User: What chemical problem does this site on the RelE/StbE family addiction module toxin from Treponema pose for a nanobody?

Target: MAYKVRIADTAKANLDEIIRYIAEKLSNSKAAVSLLADFEKCKNNLKDLPYMYPLCNDTRLQKKGYRRFLFYKNYVALYSINDKGKIVNILHIFYAECDYAKSV

Starting nanobody: DVQLVESGGGLVQPGGSLRLSCAASGFTDDILLMGWFRQAPGKEREFIGAIYMGISNEFYAVSVKGRFTISRDNSKNTLYLQMNSLRPEDTAVYYCAASRRVELENSDYQYWGQGTLVTVSS

Co-folded model of the target and the binder:
């Protein structure tokens, strides 16, 4: 009963910006690969355990049922669950402690 | 069943350019990384670069950064390696590889092509 995990275009753009900064601006491909590996590990858990990560702290997002997972220490991925369709949508990726609720 | 077939190898003079192709078939959505490796005679296989399949981010070994470019054509399911400013030390058999993990070590790649020979010599 596995969920299909998708990455929305907004989250793809967020992740691309992060990876290019680390790999290109900081010249640290190892860190960029480690970040992606941790992201993929967390994303893979959602296939079988879509509810394992907590709801968002923001009340508006929480009422929508939006959840979040942390990866690579300082990054947060925001996601939603379509339980009927068995789909998890990763909606945004931000640096932790950013006020991402304003941007959603 | 994932299959990878390289082509485009050959003899080229120093300073020249060459484009390698890797035709892929049987791809599944669990392939996370595609990359290029090379192996010169008597040497260990060396990582060249890779592309993360999720968002098409590219990574390069220091030895080739700025000279080699990885790209792909999703409509043809083909990975490319554009090699510019070639040097004799770039002489090697070049391999295309695919992995279900995001790792750079060759031991983590599950699928390999047969290789294509690139010779850089006067």
């Amino acid at each position: 009963m596995a969920y299909k995990v998708r990455i929305a275009d907004t989250a793809k753009a967020n992740l691309d910006e992060i990876i290019r900064y680390i790999a290109e601006k900081l010249s640290n491909s190892k860190a960029a690969v480690s970040l992606l590996a941790d992201f993929e590990k967390c994303k893979n858990n959602l296939k079988d355990l879509p509810y394992m990560y907590p709801l968002c702290n923001d009340t508006r997002l929480q009422k929508k049922g939006y959840r979040r997972f942390l990866f690579y220490k300082n990054y947060v991925a925001l996601y939603s669950i379509n339980d009927k369709g068995k789909i998890v949508n990763i909606l945004h990726i931000f640096y932790a402690e950013c006020d991402y609720a304003k941007s959603v | 069943d994932v299959q990878l077939v390289e082509s485009g190898g050959g003899l080229v003079q120093p300073g020249g350019s060459l484009r390698l192709s890797c035709a892929a078939s049987g791809f599944t959505d669990d392939i996370l990384l595609m990359g290029w490796f090379r192996q010169a005679p008597g040497k260990e296989r060396e990582f060249i670069g890779a592309i993360y399949m999720g968002i098409s981010n590219e990574f390069y070994a220091v030895s080739v950064k700025g000279r080699f470019t990885i790209s792909r054509d999703n409509s043809k399911n083909t990975l490319y390696l554009q090699m510019n400013s070639l040097r004799p030390e770039d002489t090697a058999v070049y391999y295309c590889a695919a992995s279900r993990r995001v790792e750079l070590e060759n031991s983590d790649y599950q699928y390999w092509g047969q290789g294509t020979l690139v010779t850089v010599s006067s």

Reply: The site is mostly helical, with leucine, isoleucine, valine and alanine lying among charged residues. A binder must cover greasy surface without stranding those charges away from water or a partner. Structures and outcomes here are all computed, and no nanobody has been made or measured. Numbering is sequential along each chain, not by an antibody scheme.

User: What happens if the binder's Ile55 goes to Val and Val102 to Trp?

Reply: Predicted affinity is about the same, so the start remains the working design. The nanobody sits differently, however. CDR2 residue 55 leaves target Lys12, Leu15 and Asp16 for Val33. Trp102 in CDR3 occupies the vacated patch and hydrogen-bonds to target Asp16.

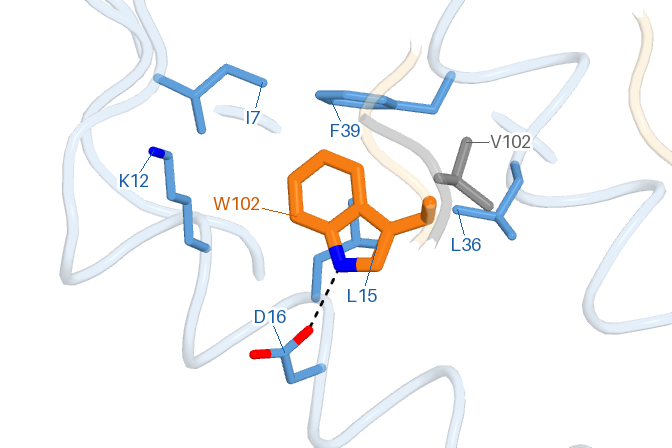
Val102 to Trp, old binder overlaid on the new pose, with the old side chain gray, the new orange, and target residues including Lys12, Leu15 and Asp16 blue. Each close-up shows one of several predicted models, with close polar atoms joined by dashes; the discussion ignores those that don't recur across predictions.

User: And Ile55 to Val with Leu104 to Ser?

Reply: Predicted affinity is lower, with no reliable placement on the target. Both changes remove hydrophobic surface, including the CDR3 leucine that rests on target Val33, so either could be responsible.

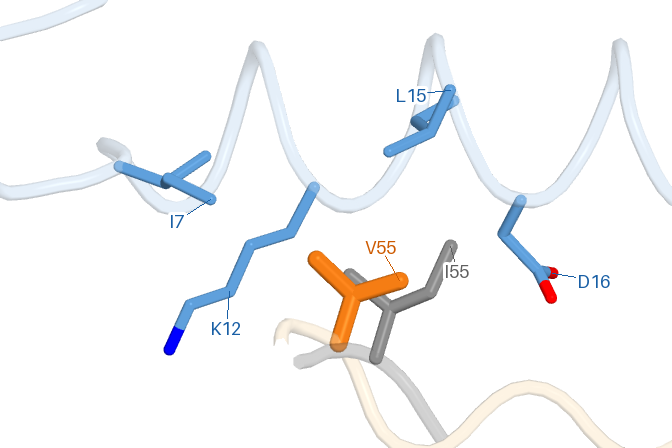
Ile55 to Val, near target Lys12, Leu15 and Asp16.

User: What about Gly54 to Trp, Ile55 to Gln and Val102 to Phe?

Reply: This variant is less likely to bind, by the model. In the working design, Gly54 grazes target Lys12, and Val102 meets target Leu36 and Ala37. Crowding or added polarity may hurt, but the new pose is too uncertain to tell.

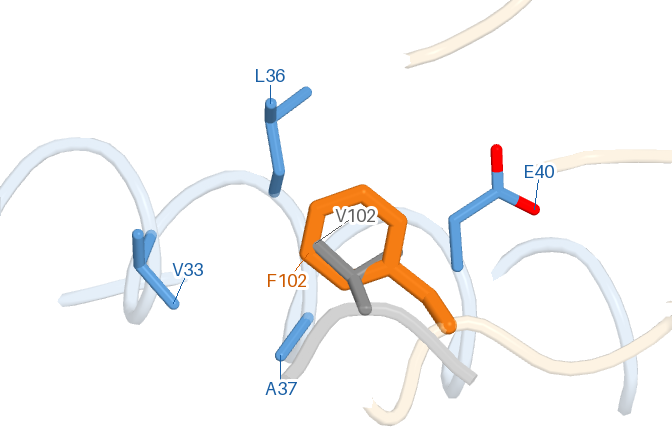
Val102 to Phe, beside target Val33, Leu36 and Ala37.

User: Ile55 to Leu alone?

Reply: The prediction hardly moves, and isoleucine stays. Leucine keeps the packing against target Lys12 and Leu15 but not Asp16, suggesting that a similarly sized hydrocarbon suffices.

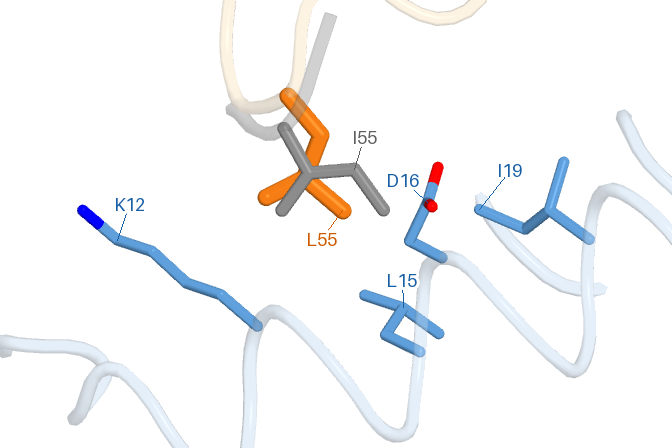
Ile55 to Leu, with target Lys12, Leu15, Asp16 and Ile19.

User: How does Leu104 to Ile fare?

Reply: It lowers predicted affinity. Leucine touches target Val33, whereas the isoleucine variant has no dependable pose. Branching closer to the backbone may suit this loop less well.

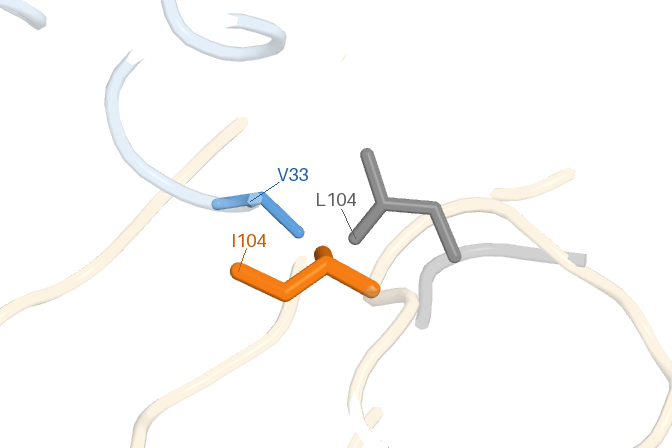
Leu104 to Ile, next to target Val33.

User: Suppose a step combines Tyr52 to Asp, Ile55 to Leu and Phe59 to Glu.

Reply: Binding becomes less likely in the model, which settles on no clear arrangement. In the working design's CDR2, Tyr52 lies against target Leu36 and hydrogen-bonds to Glu40, while Phe59 covers target Ile19, Ala32, Val33 and Leu36. Carboxylates are probably costly to bury there.

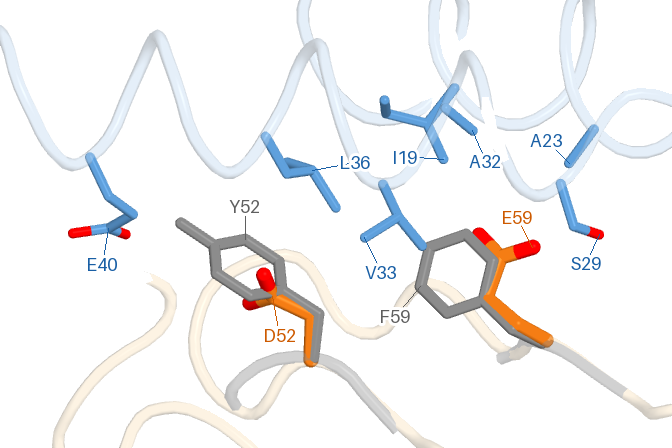
Phe59 to Glu and Tyr52 to Asp, with target Ile19, Leu36 and Glu40.

User: And Ile55 to Leu with Phe59 to Ile?

Reply: Predicted affinity is lower, and the pose is unresolved. Since Leu55 alone is tolerated, suspicion falls on Ile59, which may not span the hydrophobic patch as the ring does.

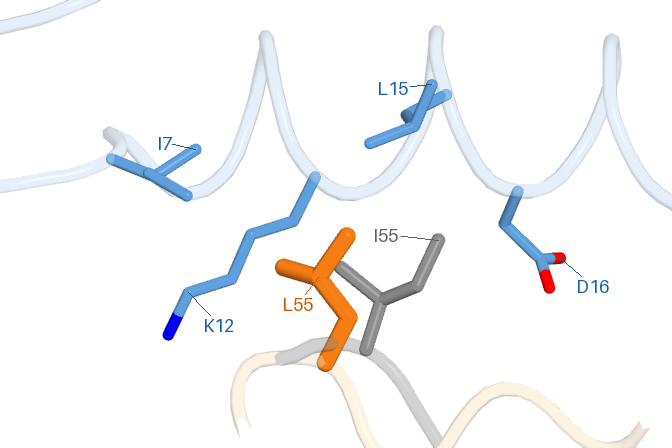
Ile55 to Leu, near target Ile7, Lys12, Leu15 and Asp16.

User: What of Leu32 to Tyr, Met53 to Trp and Asn57 to Tyr?

Reply: Together they make binding less likely, by the model. Beforehand, Leu32 in CDR1 touches target Glu40, Met53 has no lasting partner, and Asn57 hydrogen-bonds to target Asp16. Without a trustworthy new pose, no single change can be blamed.

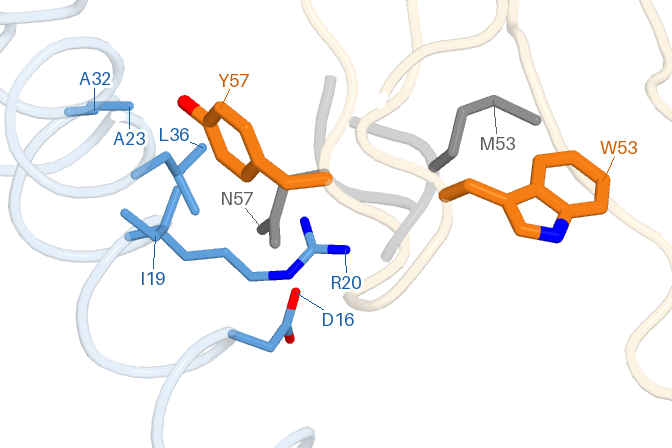
Asn57 to Tyr and Met53 to Trp, with target Asp16, Ile19 and Arg20.

User: Tyr52 to His, Phe59 to Ser and Val102 to Tyr?

Reply: Expected affinity drops, and no convincing complex emerges. All three original side chains meet target Leu36, so the packing around it is plausibly disrupted.

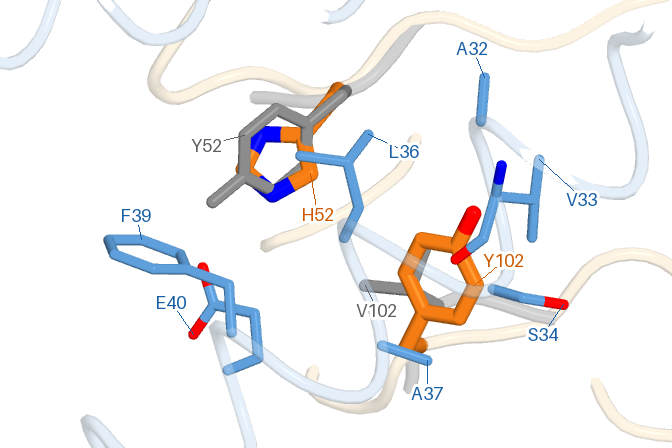
Val102 to Tyr and Tyr52 to His, around target Leu36, Ala37 and Glu40.

User: How about Ile55 to Met with Phe59 to Tyr?

Reply: This pair has lower predicted affinity, leaving the start in place. Its geometry is uncertain, but methionine's flexibility near target Leu15, or a hydroxyl on the greasy patch under the binder's ring, could carry a cost.

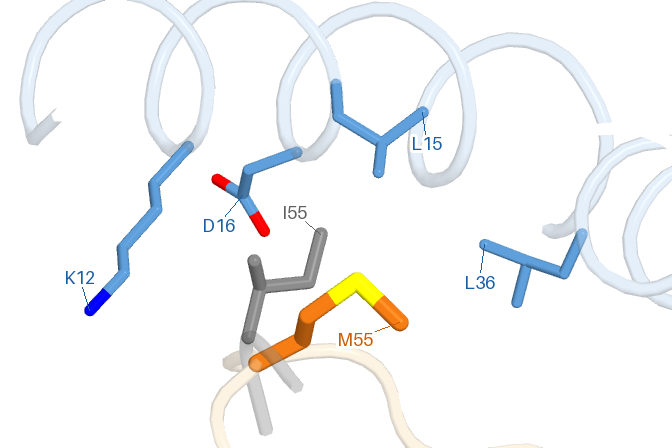
Ile55 to Met, beside target Lys12, Leu15 and Asp16.

User: What follows from Asn57 to Tyr and Ser107 to Glu?

Reply: Predicted affinity is much higher, and this becomes the working design. Where Asn57 bonds to target Asp16 and touches Ile19, Tyr57 lies along target Ile19 and Arg20 and hydrogen-bonds to Glu24. A long ring with a polar tip seems suited to that mixed surface. Glu107 in CDR3 makes no persistent contact, though its contribution cannot be separated out.

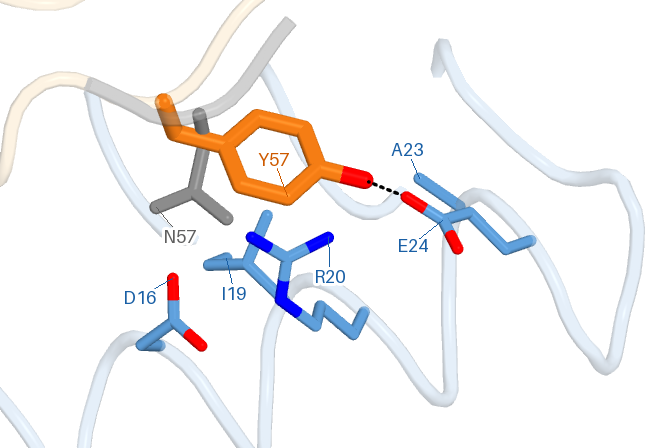
Asn57 to Tyr, with target Asp16, Ile19, Arg20 and Glu24.

User: On that design, what does the binder's Leu33 to Met do?

Reply: It raises predicted affinity and is carried forward. This CDR1 position has no stable target contact before or after, but binder Phe59 picks up packing on target Ile19, so the effect may be indirect.

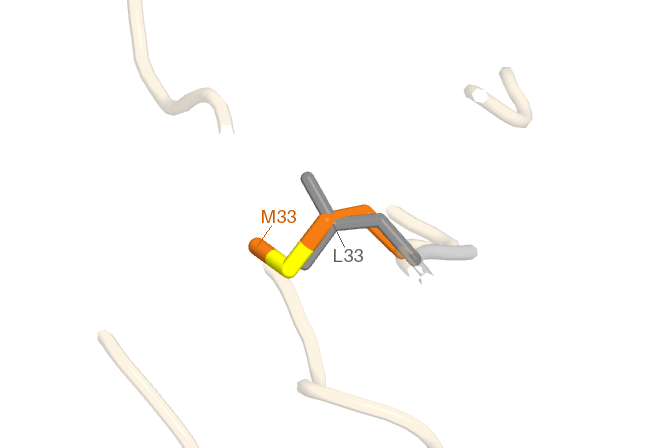
Leu33 to Met, with no target residue close enough to draw.

User: And Tyr57 to Lys?

Reply: The model makes binding less likely, so tyrosine stays. Lysine forms a salt bridge with target Asp16 but gives up Ile19, Arg20 and Glu24. The charge pair apparently does not repay the lost packing and hydrogen bond.

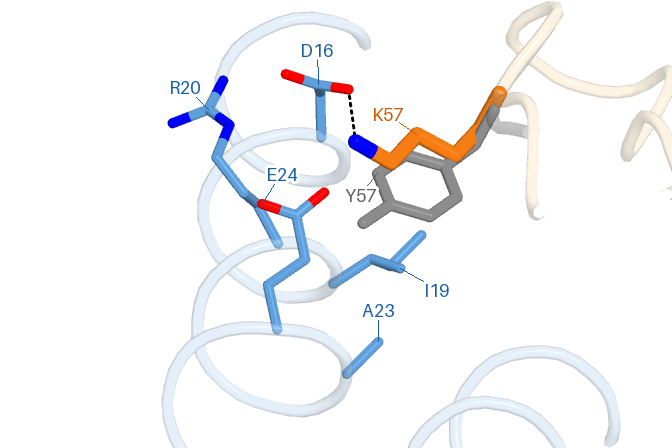
Tyr57 to Lys, near target Asp16, Ile19, Arg20 and Glu24.

User: Met53 to Leu?

Reply: Predicted affinity is essentially level, and the change is not kept. Neither side chain steadily engages the target from this CDR2 position, and binder Phe59 loses target Ile19 without evident cost.

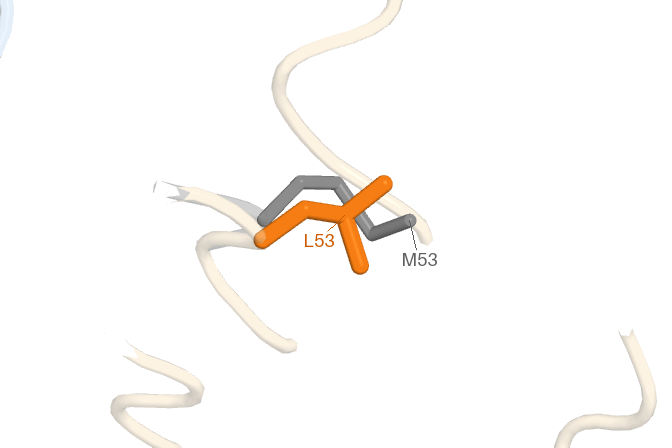
Met53 to Leu, with no target residue within drawing range.

User: What about Phe59 to Glu by itself?

Reply: Predicted affinity is far lower. Glutamate hydrogen-bonds to target Ser29 instead of covering Ile19 and Leu36, and binder Tyr57 loses target Arg20 and Glu24. New contacts, including a backbone hydrogen bond from binder Ser56 to target Arg20, apparently cannot compensate.

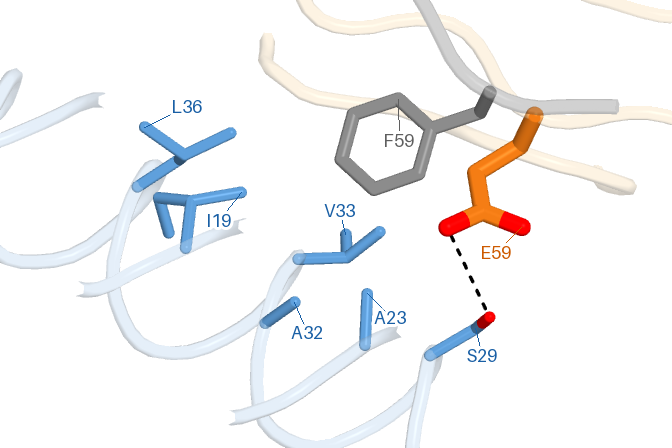
Phe59 to Glu, with target Ile19, Ser29 and Leu36.

User: Now take Met53 to Leu, Glu58 to Val and Glu103 to Ser.

Reply: This variant is more likely to bind, by the model, and all three changes enter the working design. Binder positions 53 and 58 still lack steady contacts, and Ser103 only brushes target Val33, so contacts do not explain the gain. Shedding negative charge near a site bearing acidic residues might help.

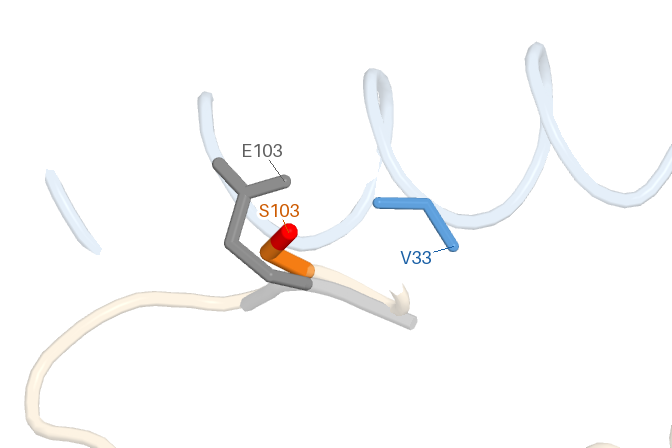
Glu103 to Ser, near target Val33.

User: Asp29 to Tyr with Gly54 to Tyr?

Reply: There is little difference in predicted affinity, so neither is adopted. Tyr29 in CDR1 leans on target Lys47 and Tyr54 on target Ile7, where the originals scarcely reach. Binder Ser56 gains hydrogen bonding to target Asp16, while Ile55 trades target Lys12 for Ile19. Added contact need not improve a prediction.

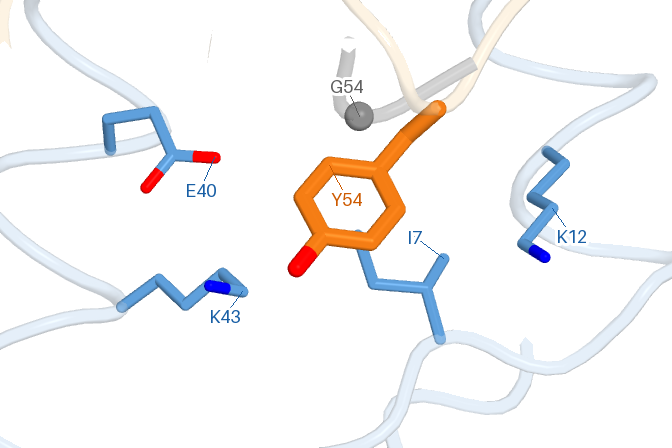
Gly54 to Tyr, with target Ile7, Lys12, Glu40 and Lys43.

User: And Asp29 to Lys with Phe59 to Val?

Reply: Modelled affinity falls sharply. Lys29 finds no regular partner. Phe59 spans target Ser29, Ala32, Val33 and Leu36, but valine reaches only Val33. Binder Tyr57 shifts from target Arg20 and Glu24 to Ala32 and Leu36, perhaps filling the space the ring leaves.

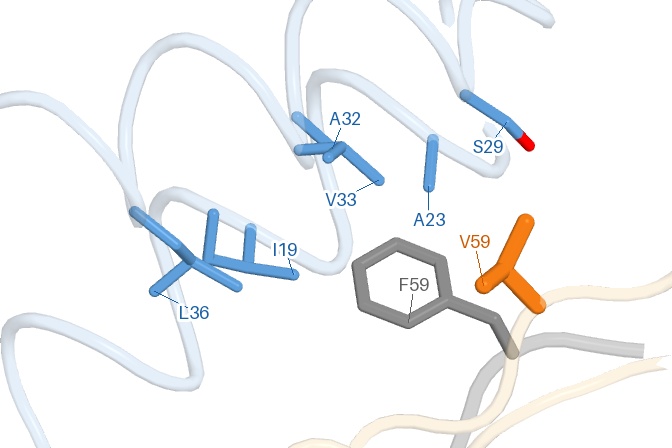
Phe59 to Val, facing target Ser29, Ala32, Val33 and Leu36.

User: Which design ranks highest overall?

Reply: The one carrying Leu33 to Met, Met53 to Leu, Asn57 to Tyr, Glu58 to Val, Glu103 to Ser and Ser107 to Glu. Its predicted affinity is far higher than the start's, and its interface is confidently modelled.

Final nanobody: DVQLVESGGGLVQPGGSLRLSCAASGFTDDILMMGWFRQAPGKEREFIGAIYLGISYVFYAVSVKGRFTISRDNSKNTLYLQMNSLRPEDTAVYYCAASRRVSLENEDYQYWGQGTLVTVSS

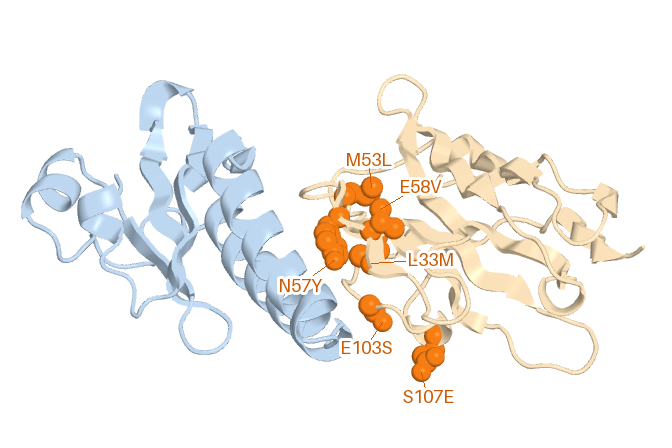
The whole final complex, target pale blue and binder pale orange, with side chains that differ from the start as orange spheres.

User: So what does this target want from a binder?

Reply: The predictions favor an interface centred on CDR2 aromatics. Phe59 covers the hydrophobic patch around target Ala32, Val33 and Leu36. Tyr57 lies over target Ile19, Arg20 and Ala23 and bonds to Glu24. Tyr52 likewise combines packing with a hydrogen bond to target Glu40, though it is never changed alone.

Aliphatic side chains complete the surface: Ile55, or leucine there, against target Lys12 and Leu15; Leu32 against target Glu40; and Val102 and Leu104 around target Val33. Positions with little direct contact can matter too.

The predictions argue against a charged or smaller side chain at binder position 59, lysine at 57 and isoleucine at 104. They favor well-fitted hydrophobic cover of the helices, with tyrosines reaching the acidic residues alongside.